# Greasy Patches, Charged Edges: Fitting a Small Helical Protein to a DUF4913 Domain

Some protein surfaces offer a binder one clear invitation. This one offers several that conflict. Tryptophans and phenylalanines call for greasy partners, while acids and arginines around them punish a charge of the wrong sign. A good binder has to bury the first group without upsetting the second.

The target is a DUF4913 domain-containing protein from Microbacteriaceae. The binder is a 79-residue minibinder made of four helices. Everything said here about structure and binding is computed, not measured at the bench.

Target sequence: MSDFVPEPDPNETESTFIDPVMAEPPHPINWNLLTAEDAEVEWLELNRWVNWLRKTYGLPASVIPPAWFNHPELVWELSALHLHWLCAYDPEQDGSAPLGWHRDFADARERLRDWVATSGTRLDRDAEFVDFIMADVASRREAEDAFYANAASDSGEMS

Starting binder: MESLEELYDRVVRAMRELMEKYDFDPEDEEVLQELLFLLIVKFRDVDEIISLIAAAFSYVFGMDLEEAEEFFERYFSEQ

Here is the predicted structure of the unmutated complex.
Amino acid sequence: MSDFVPEPDPNETESTFIDPVMAEPPHPINWNLLTAEDAEVEWLELNRWVNWLRKTYGLPASVIPPAWFNHPELVWELSALHLHWLCAYDPEQDGSAPLGWHRDFADARERLRDWVATSGTRLDRDAEFVDFIMADVASRREAEDAFYANAASDSGEMS
Amino acid sequence: MESLEELYDRVVRAMRELMEKYDFDPEDEEVLQELLFLLIVKFRDVDEIISLIAAAFSYVFGMDLEEAEEFFERYFSEQ
Repeated sequence: MSDFVPEPDPNETESTFIDPVMAEPPHPINWNLLTAEDAEVEWLELNRWVNWLRKTYGLPASVIPPAWFNHPELVWELSALHLHWLCAYDPEQDGSAPLGWHRDFADARERLRDWVATSGTRLDRDAEFVDFIMADVASRREAEDAFYANAASDSGEMS
Repeated sequence: MESLEELYDRVVRAMRELMEKYDFDPEDEEVLQELLFLLIVKFRDVDEIISLIAAAFSYVFGMDLEEAEEFFERYFSEQ
């Protein structure tokens, strides 16, 4: 859409093919106001992008820890950073826009690091959280083993 | 207050709905990681939800509890 405004007929849906969630550019996401259905989609998209971001830029757990999604300050920052990235790489954007995003990303990386350090999302807290989760799984398995030993067939093959 | 059985049933139902909605292939580990993530955030306010999710994975996918435990360890260890 290089521009031109004047030509089109406003009645025609030019098909918003780039982002069916809506609008170009993307709209802000208020995580407090999403319906359950919209939140599900936004979580999936954010998680995919955060995984890509971590791998592409080699971000350590001190910037984005494994359980980042449990910490609202990280979620709100990463969500905003993602939307900014989408705008910077919009096909209609000037080729210089990604440079601005990378500058803002450098600032965001410092804020993320600071929040991880102060909000209790440090690596040792996340490792303890994982250990707690694994202990809970083991307890559940022990109870299920006792239940299935009384009722289970021996076939054992999982499909 | 919801019973443990009612909560477990909600987790299994959410899991099956996600599988259908996104056409997730249970043979793809990345897809299973996305499913795990979506269940964790959906039930994030529920104490001890991870054990219920592990049981649901075992039930729905026929994954034994050792397989589920190893899968969860990989996910949270950032491998």

In the starting model, the binder's helix 2 carries the greasy center: F37, L38, I40 and V41 cover the target's W43, L44, W68 and F69. Helix 1 meets the target's E40, and helices 3 and 4 lie along a stretch from F129 to R141. Each round below changes the best design so far, and a change is kept only if the predicted binding improves.

## Helix 3, helix 4 and the aromatic floor

Round one makes three changes: S51D on helix 3, with E66W and F72T on helix 4. If I had to sum up the trio in a word, it'd be worse, and by a large predicted margin, so the start stays. S51 had hydrogen bonds to the target's D136 through both backbone and side chain, while E66 and F72 had no steady contact. The variant has no trustworthy modelled pose, so its new contacts can't be read. One likely problem is that D51 brings a negative charge up to D136, another negative charge.

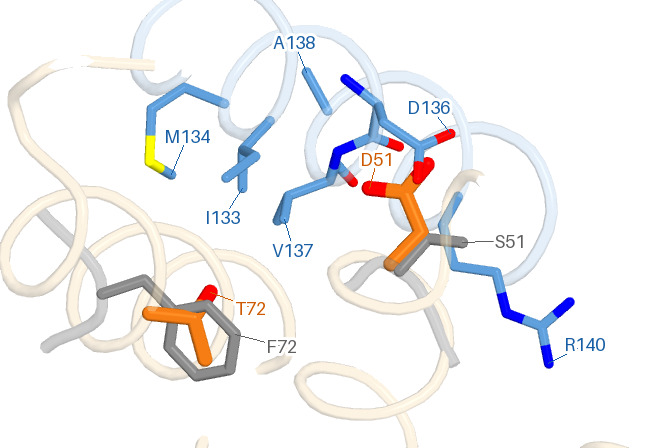
S51D and F72T, with the old side chains in gray, the new ones in orange and target residues including D136, V137 and R140 in blue, laid onto the earlier pose. Dashes in these pictures mark polar contacts in a single prediction; some don't hold up in repeat predictions, and the text doesn't count them.

Round two tries I40F and V41K on helix 2, plus E73F on helix 4. One would expect this variant, compared with the best design so far, to bind the target far more weakly, and it is dropped. I40 sat against the target's F69, V41 against W43 and F69, and E73 against M134. No reliable pose emerges. V41K is a plausible culprit, since it puts a charged chain where two aromatic rings had a greasy neighbor, but the three changes can't be separated.

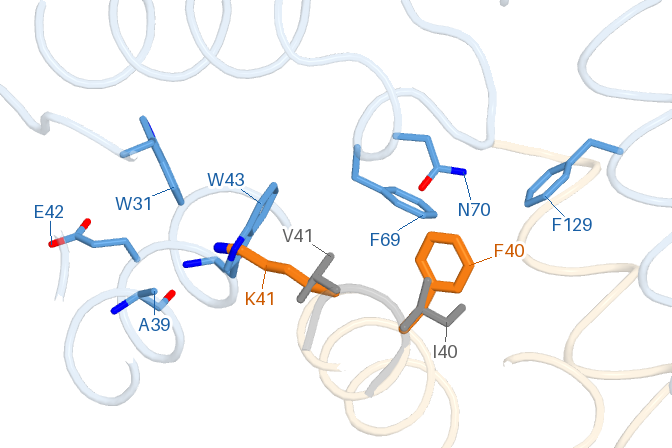
V41K and I40F laid onto the earlier pose, near the target's W43, F69 and F129.

Round three takes R44K and E48D, both in the loop after helix 2, and E69P on helix 4. Predicted affinity for the target: reduced, so the best design stays put. R44 had packed on W43 and hydrogen-bonded to the backbone of F69; K44 holds neither contact steadily. D48 remains near D136, like charge by like charge, just as E48 was. P69 trades M134 for V137. Proline also tends to disrupt helices, which may add to the loss.

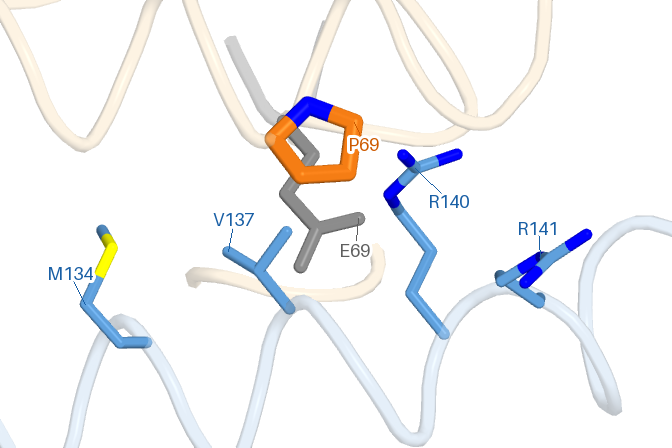
E69P beside the target's M134, V137, R140 and R141.

## The R48 corner and its neighbors

Round four combines E34M on helix 2 with R44L and M63F, both in loops. It is this triple variant whose binding is modelled next, and that binding is predicted to be far weaker than that of the best design so far, which remains the start. E34 had packed on the target's L44 and R48 and formed a salt bridge with R48. Methionine has no charge to offer R48, a reasonable suspect. R44 also gives up its polar group, M63 had no steady contact, and the pose is too uncertain to divide the blame.

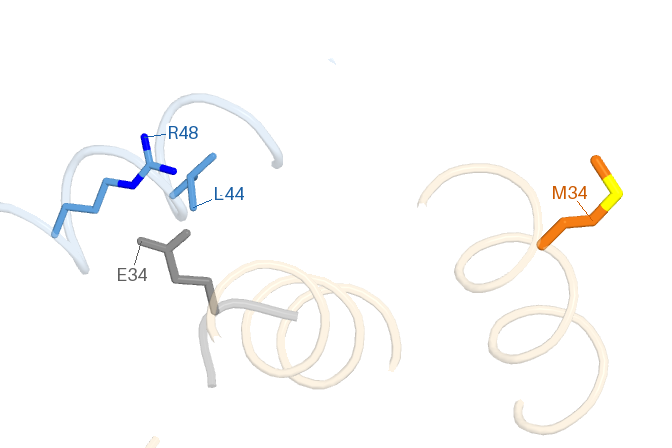
E34M laid onto the earlier pose, with the target's L44 and R48.

Round five brings F24D in the loop after helix 1, and I50Q and A55E on helix 3. Summed up in a word, the prediction is worse, emphatically so, and nothing is kept. I50 had packed on the target's I133; F24 and A55 made only marginal contacts, with R48 and with R140 and E144. Without a dependable pose, the best inference is that polar Q50 is a poor swap for a greasy side chain facing I133.

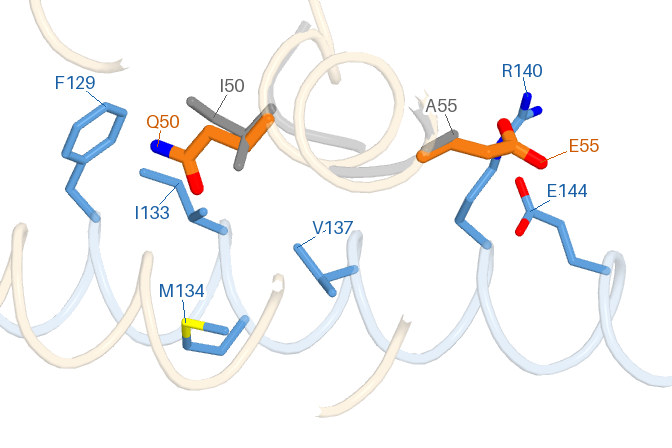
I50Q and A55E laid onto the earlier pose, near the target's F129, I133, R140 and E144.

Round six pairs L18K on helix 1 with A54G on helix 3. One would expect the pair to bind far more weakly than the best design so far, which is retained. L18 had rested on the target's E40, and A54 had no steady contact. Charge alone doesn't explain this: a lysine near E40 could even be attractive. Glycine tends to loosen helices, so A54G may matter, but with no settled pose the cause stays open.

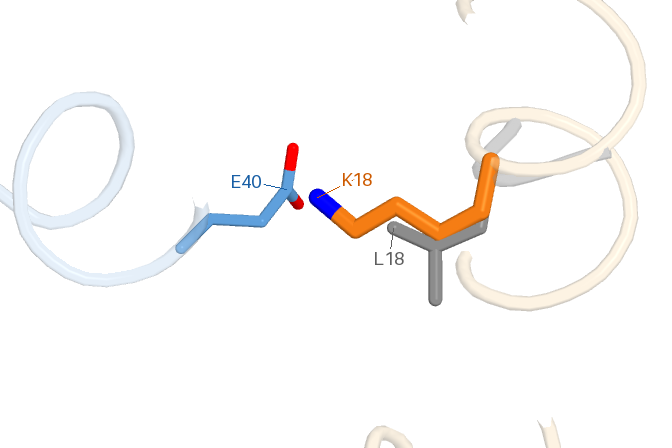
L18K laid onto the earlier pose, next to the target's E40.

Round seven returns to position 34 with E34K, alongside E66Q and F72L on helix 4. Predicted affinity for the target: much reduced, and the start still leads. Positions 66 and 72 had no steady contact to lose. E34 did, in its salt bridge with the target's R48, and lysine would set positive against positive there. That is the likeliest reason, though the modelled pose is again unreliable.

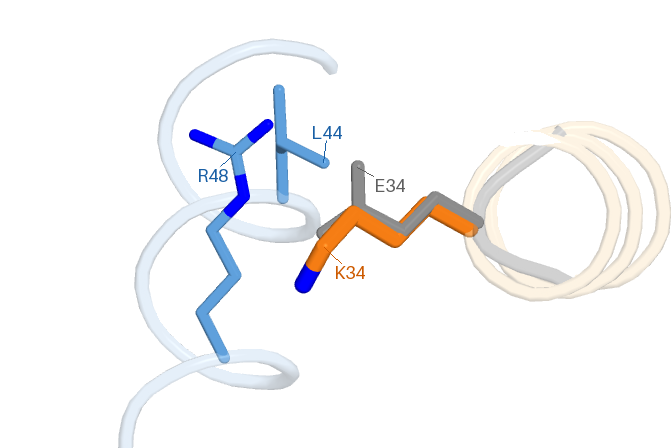
E34K laid onto the earlier pose, with the target's L44 and R48.

## From D136 to R140

Round eight changes S51E on helix 3 and E73Y on helix 4. It is this pair whose binding is now assessed, and it is predicted to be stronger than that of the best design so far. Both changes carry forward. The contacts only partly explain it: S51's bonds to the target's D136 disappear, E51 packs on V137 instead, and Y73 has no steady contact. Nearby, though, the binder's E66 gains a salt bridge with the target's R141, an attraction between opposite charges that may help.

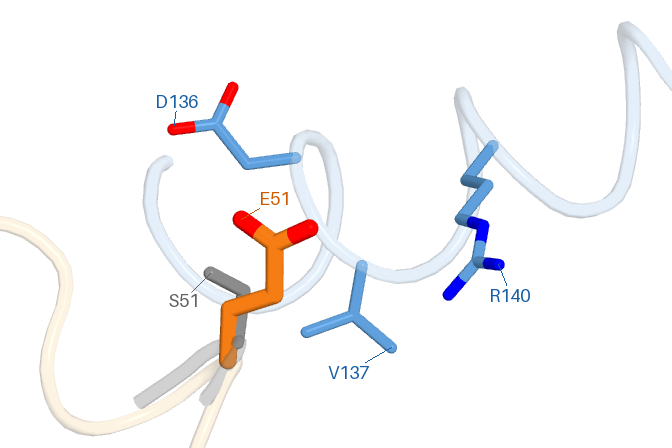
S51E with the target's D136, V137 and R140.

Round nine applies E34D on helix 2, D47K in the following loop and I50L on helix 3. In a word, this one is better, on prediction, and all three changes join the best design. D34 keeps the packing on L44 and R48 and the salt bridge with R48. K47 gains a salt bridge with the target's E128, and L50 now packs on F129 and F132 rather than I133. The pose shifts as well, so the gain belongs to the set; new opposite-charge pairing at K47 is one plausible contributor.

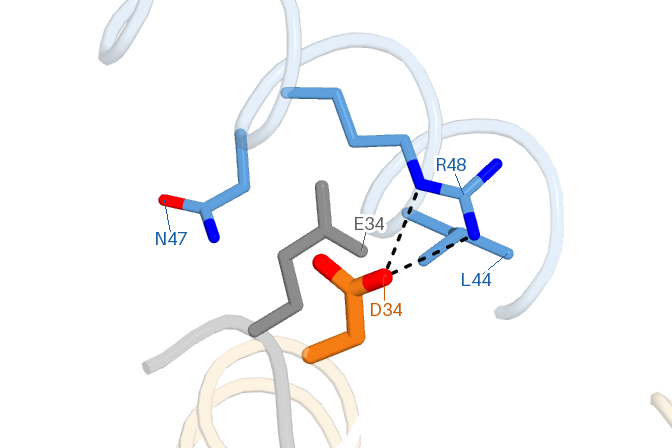
E34D with the target's L44, N47 and R48.

Round ten tries E69K and Y73W, both on helix 4. One would expect this variant to bind about as tightly as the best design so far, so neither change is adopted. W73 spreads across the target's I133, D136, V137 and R140, where Y73 touched only I133. K69 packs on F132. In the shifted pose, however, E66 ends up near D136, and that like-charge approach may offset the extra packing.

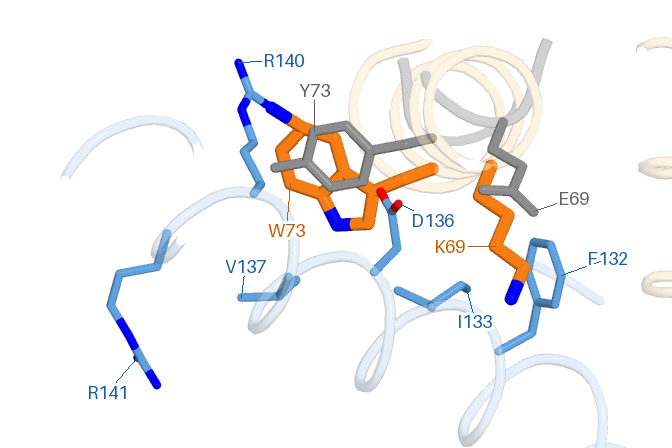
Y73W and E69K near the target's F132, I133, D136, V137 and R140.

## The E40 edge

Round eleven combines Y22F on helix 1, I40S on helix 2 and Y73K on helix 4. Predicted affinity for the target: improved, and all three changes are carried forward. F22 gives up Y22's hydrogen bond to the target's E40 but packs on V41 as well as E40 and L44. S40 still touches F69, and K73 hydrogen-bonds to the backbone of I133. The binder's K42 also gains a salt bridge with E40. A greasy ring probably suits V41 and L44, though the pose shifts and the credit is shared.

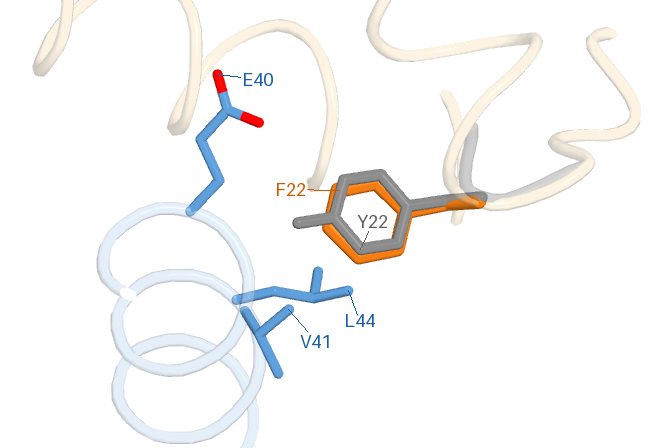
Y22F with the target's E40, V41 and L44, the old binder laid onto the new pose.

Round twelve makes K21A on helix 1, L50I on helix 3 and E69N on helix 4. It is this variant whose binding is assessed next, and it is predicted to be far weaker than that of the best design so far, which stands. K21 had a salt bridge with the target's E40 and a hydrogen bond to the backbone of E37; E69 had a salt bridge with R140; L50 packed on F129 and F132. K21A and E69N each remove a charge that had an opposite partner, a likely cost, but no reliable pose shows what replaces them.

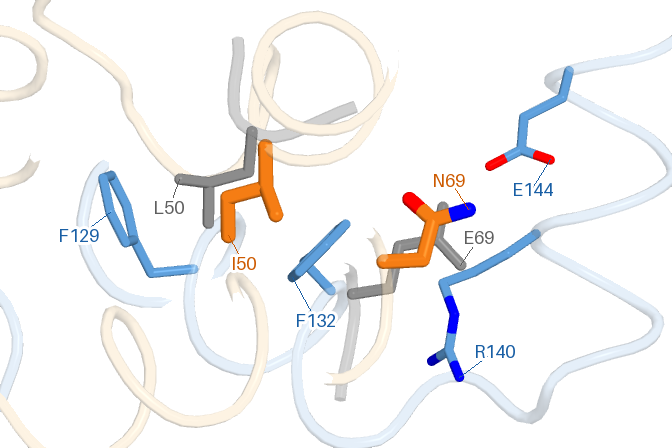
L50I and E69N laid onto the earlier pose, near the target's F129, F132, R140 and E144.

## The outer rim

Round thirteen tests R13S on helix 1, D45G in the loop after helix 2 and K73R on helix 4. In a word: neutral, as far as the model can tell, and the best design is unchanged. Neither position 13 nor 45 has steady contacts before or after. R73 leaves I133 for F132, losing the hydrogen bond to I133's backbone, while R44 and F76 gain packing on F69. Those gains may balance the loss.

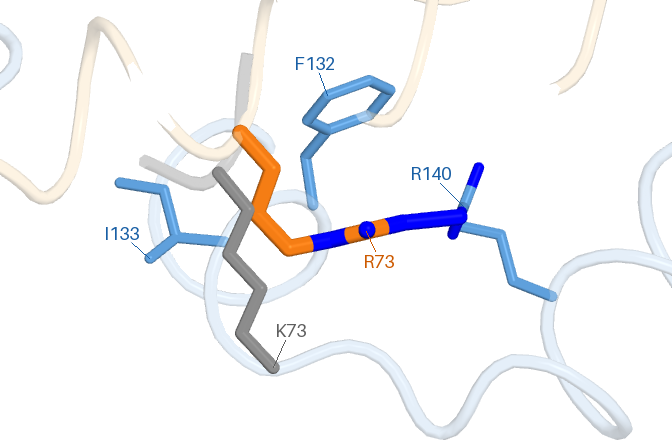
K73R with the target's F132, I133 and R140.

Round fourteen takes Y8R on helix 1, R44V in the loop after helix 2 and Q79M at the chain's end. One would expect it to bind just as tightly as the best design so far, which is kept. Y8 loses its packing on the target's F147, V44 lacks R44's hydrogen bond to the backbone of F69, and M79 keeps its packing on R54 and P66 but not the hydrogen bond to P66's backbone. The contacts alone would suggest a loss, so the even result goes unexplained.

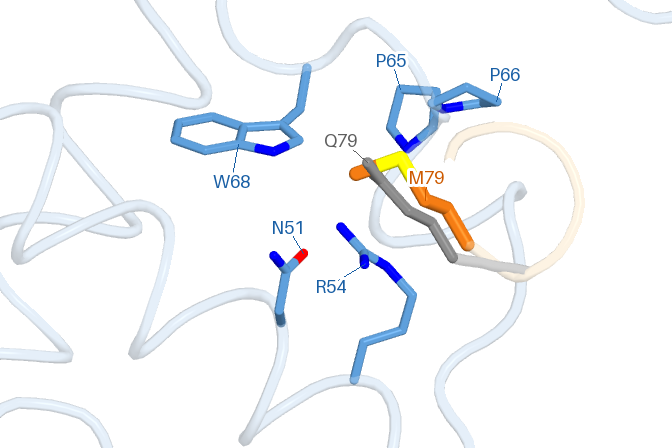
Q79M with the target's R54, P65, P66 and W68.

## Helix 1 and helix 3 together

Round fifteen pairs F22Y on helix 1 with E51G on helix 3. Predicted affinity for the target: reduced, so neither is kept. Y22 regains the hydrogen bond to E40 and keeps its packing, but K42 loses its salt bridge with E40. G51 no longer reaches F132, plausibly because glycine has no side chain to do so. The two changes can't be weighed separately.

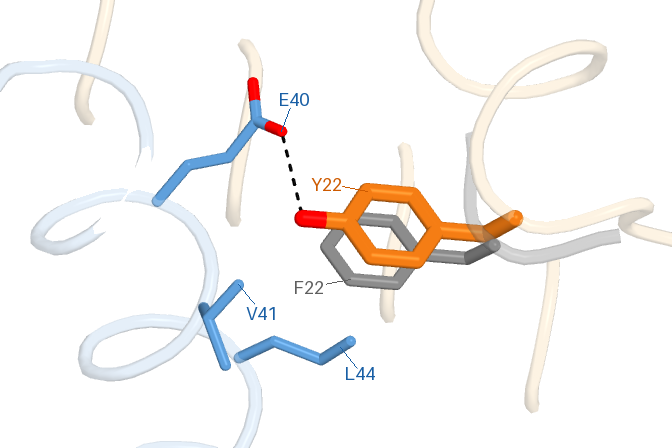
F22Y with the target's E40, V41 and L44.

Round sixteen changes F22L on helix 1, E30D on helix 2 and E51W on helix 3. It is this triple whose binding is assessed here, and it is predicted to be far weaker than that of the best design so far, which holds. F22 had packed on E40, V41 and L44, E51 on F132, and E30 had only a marginal contact with R48. With no settled pose, one can only suspect that bulky W51 fits poorly where glutamate sat.

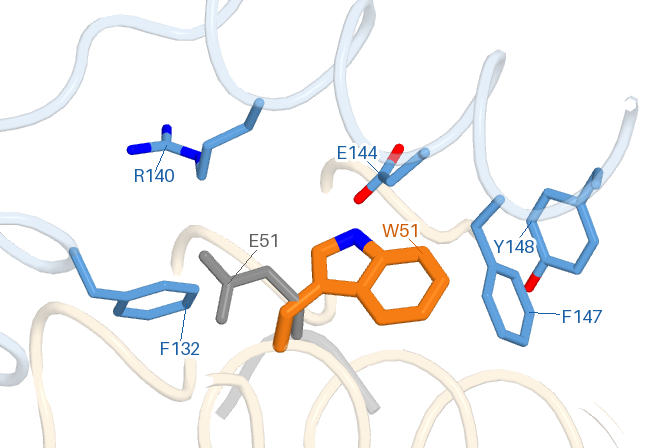
E51W laid onto the earlier pose, near the target's F132, R140, F147 and Y148.

Round seventeen tries F24V in the loop after helix 1, with E69Q and K73M on helix 4. In a word, the prediction is worse, and the best design stays. V24 loses F24's packing on the target's L44, M73 loses the hydrogen bond to I133's backbone, and Q69 touches R140 without a salt bridge. Losing that charge pair is a likely part of the cost, but not demonstrably all of it.

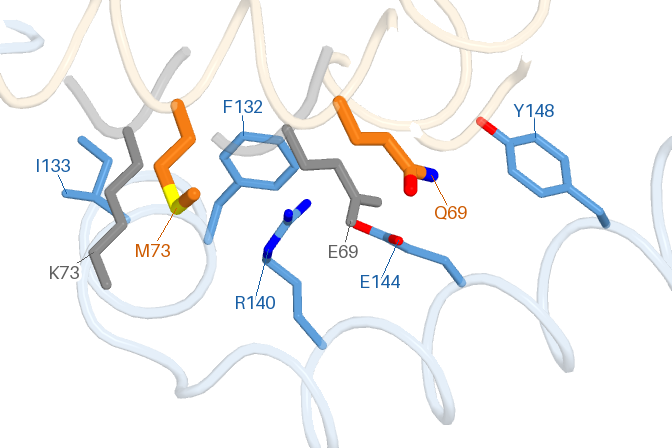
E69Q and K73M near the target's F132, I133, R140 and E144.

Round eighteen pairs F22Y on helix 1 with L50V on helix 3. One would expect this variant to bind far more weakly than the best design so far, and it is set aside. Y22 regains its bond to E40 but loses V41. V50 touches F129 and I133 where L50 had F129 and F132; its smaller side chain may fill the greasy site less well. The pose also shifts, costing K42 its salt bridge with E40.

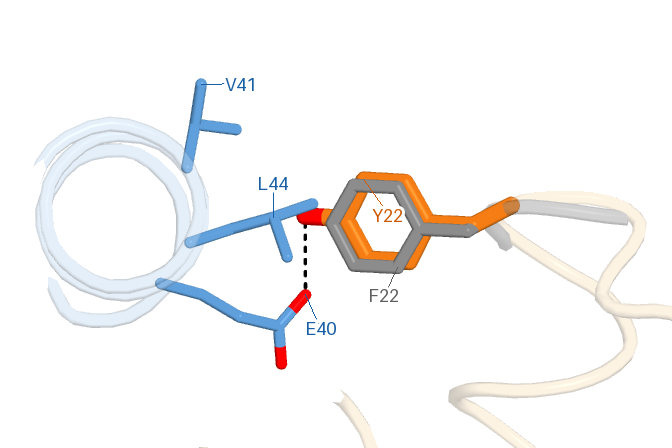
F22Y with the target's E40, V41 and L44, the old binder laid onto the new pose.

Round nineteen makes K21R and F22Y on helix 1 and E51S on helix 3. Predicted affinity for the target: reduced, and the best design is again untouched. R21 keeps the salt bridge with E40 but not the hydrogen bond to E37's backbone. Y22 bonds to E40, while S51 has only marginal contacts and no longer packs on F132. The shorter side chain at 51 may explain part of the drop.

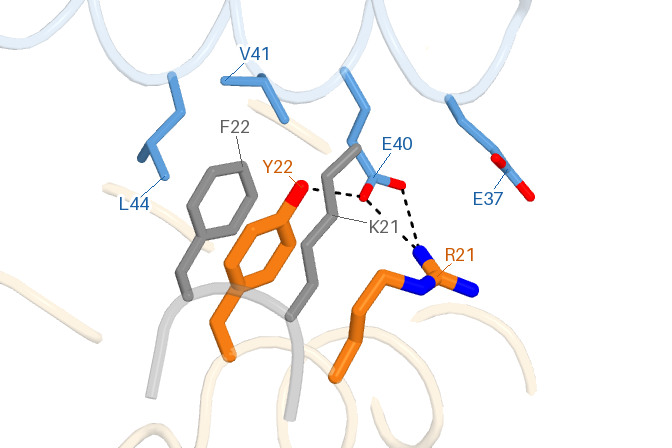
F22Y and K21R with the target's E37, E40, V41 and L44.

## The design that remains

The overall best is the round eleven design. It differs from the start by Y22F, E34D, I40S, D47K, I50L, S51E and E73K, and is predicted to bind far better.

Final binder: MESLEELYDRVVRAMRELMEKFDFDPEDEEVLQDLLFLLSVKFRDVKEILELIAAAFSYVFGMDLEEAEEFFKRYFSEQ

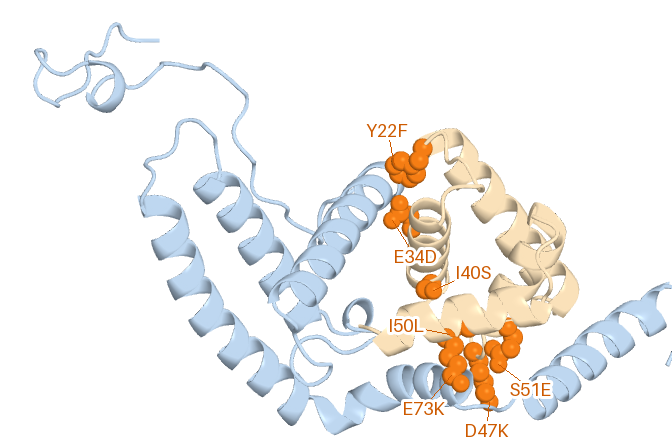
The whole final complex, with the target in pale blue, the binder in pale orange and the side chains that differ from the start as orange spheres.

## What this target wants from a binder

The predictions favor a greasy center on helix 2, where F37, L38 and V41 cover the target's W43, L44, W68 and F69. A charge at 41 looks risky, though it was tried only in company. Position 40 accepts a small serine; the bulkier phenylalanine appeared only in a failing set.

Charge should mirror the target. An acid at 34 suits R48, and both replacements without one came in much weaker sets. K21 and K42 answer E40, while E66 and E69 answer R141 and R140. Position 69 is not absolute, since lysine there once broke even.

At 22, phenylalanine is favored over tyrosine and leucine, and at 50, leucine over isoleucine, valine and glutamine, always with other changes alongside. At 51, glutamate is favored over serine, aspartate, glycine and tryptophan, for reasons the contacts only partly show. Position 73 is more forgiving: lysine, arginine, tyrosine and tryptophan all appear in designs that hold up.

What to avoid, then, is a lost charge partner near R48 or E40, a polar side chain at 50, and a hydrogen bond bought at the expense of greasy packing beside V41 and L44.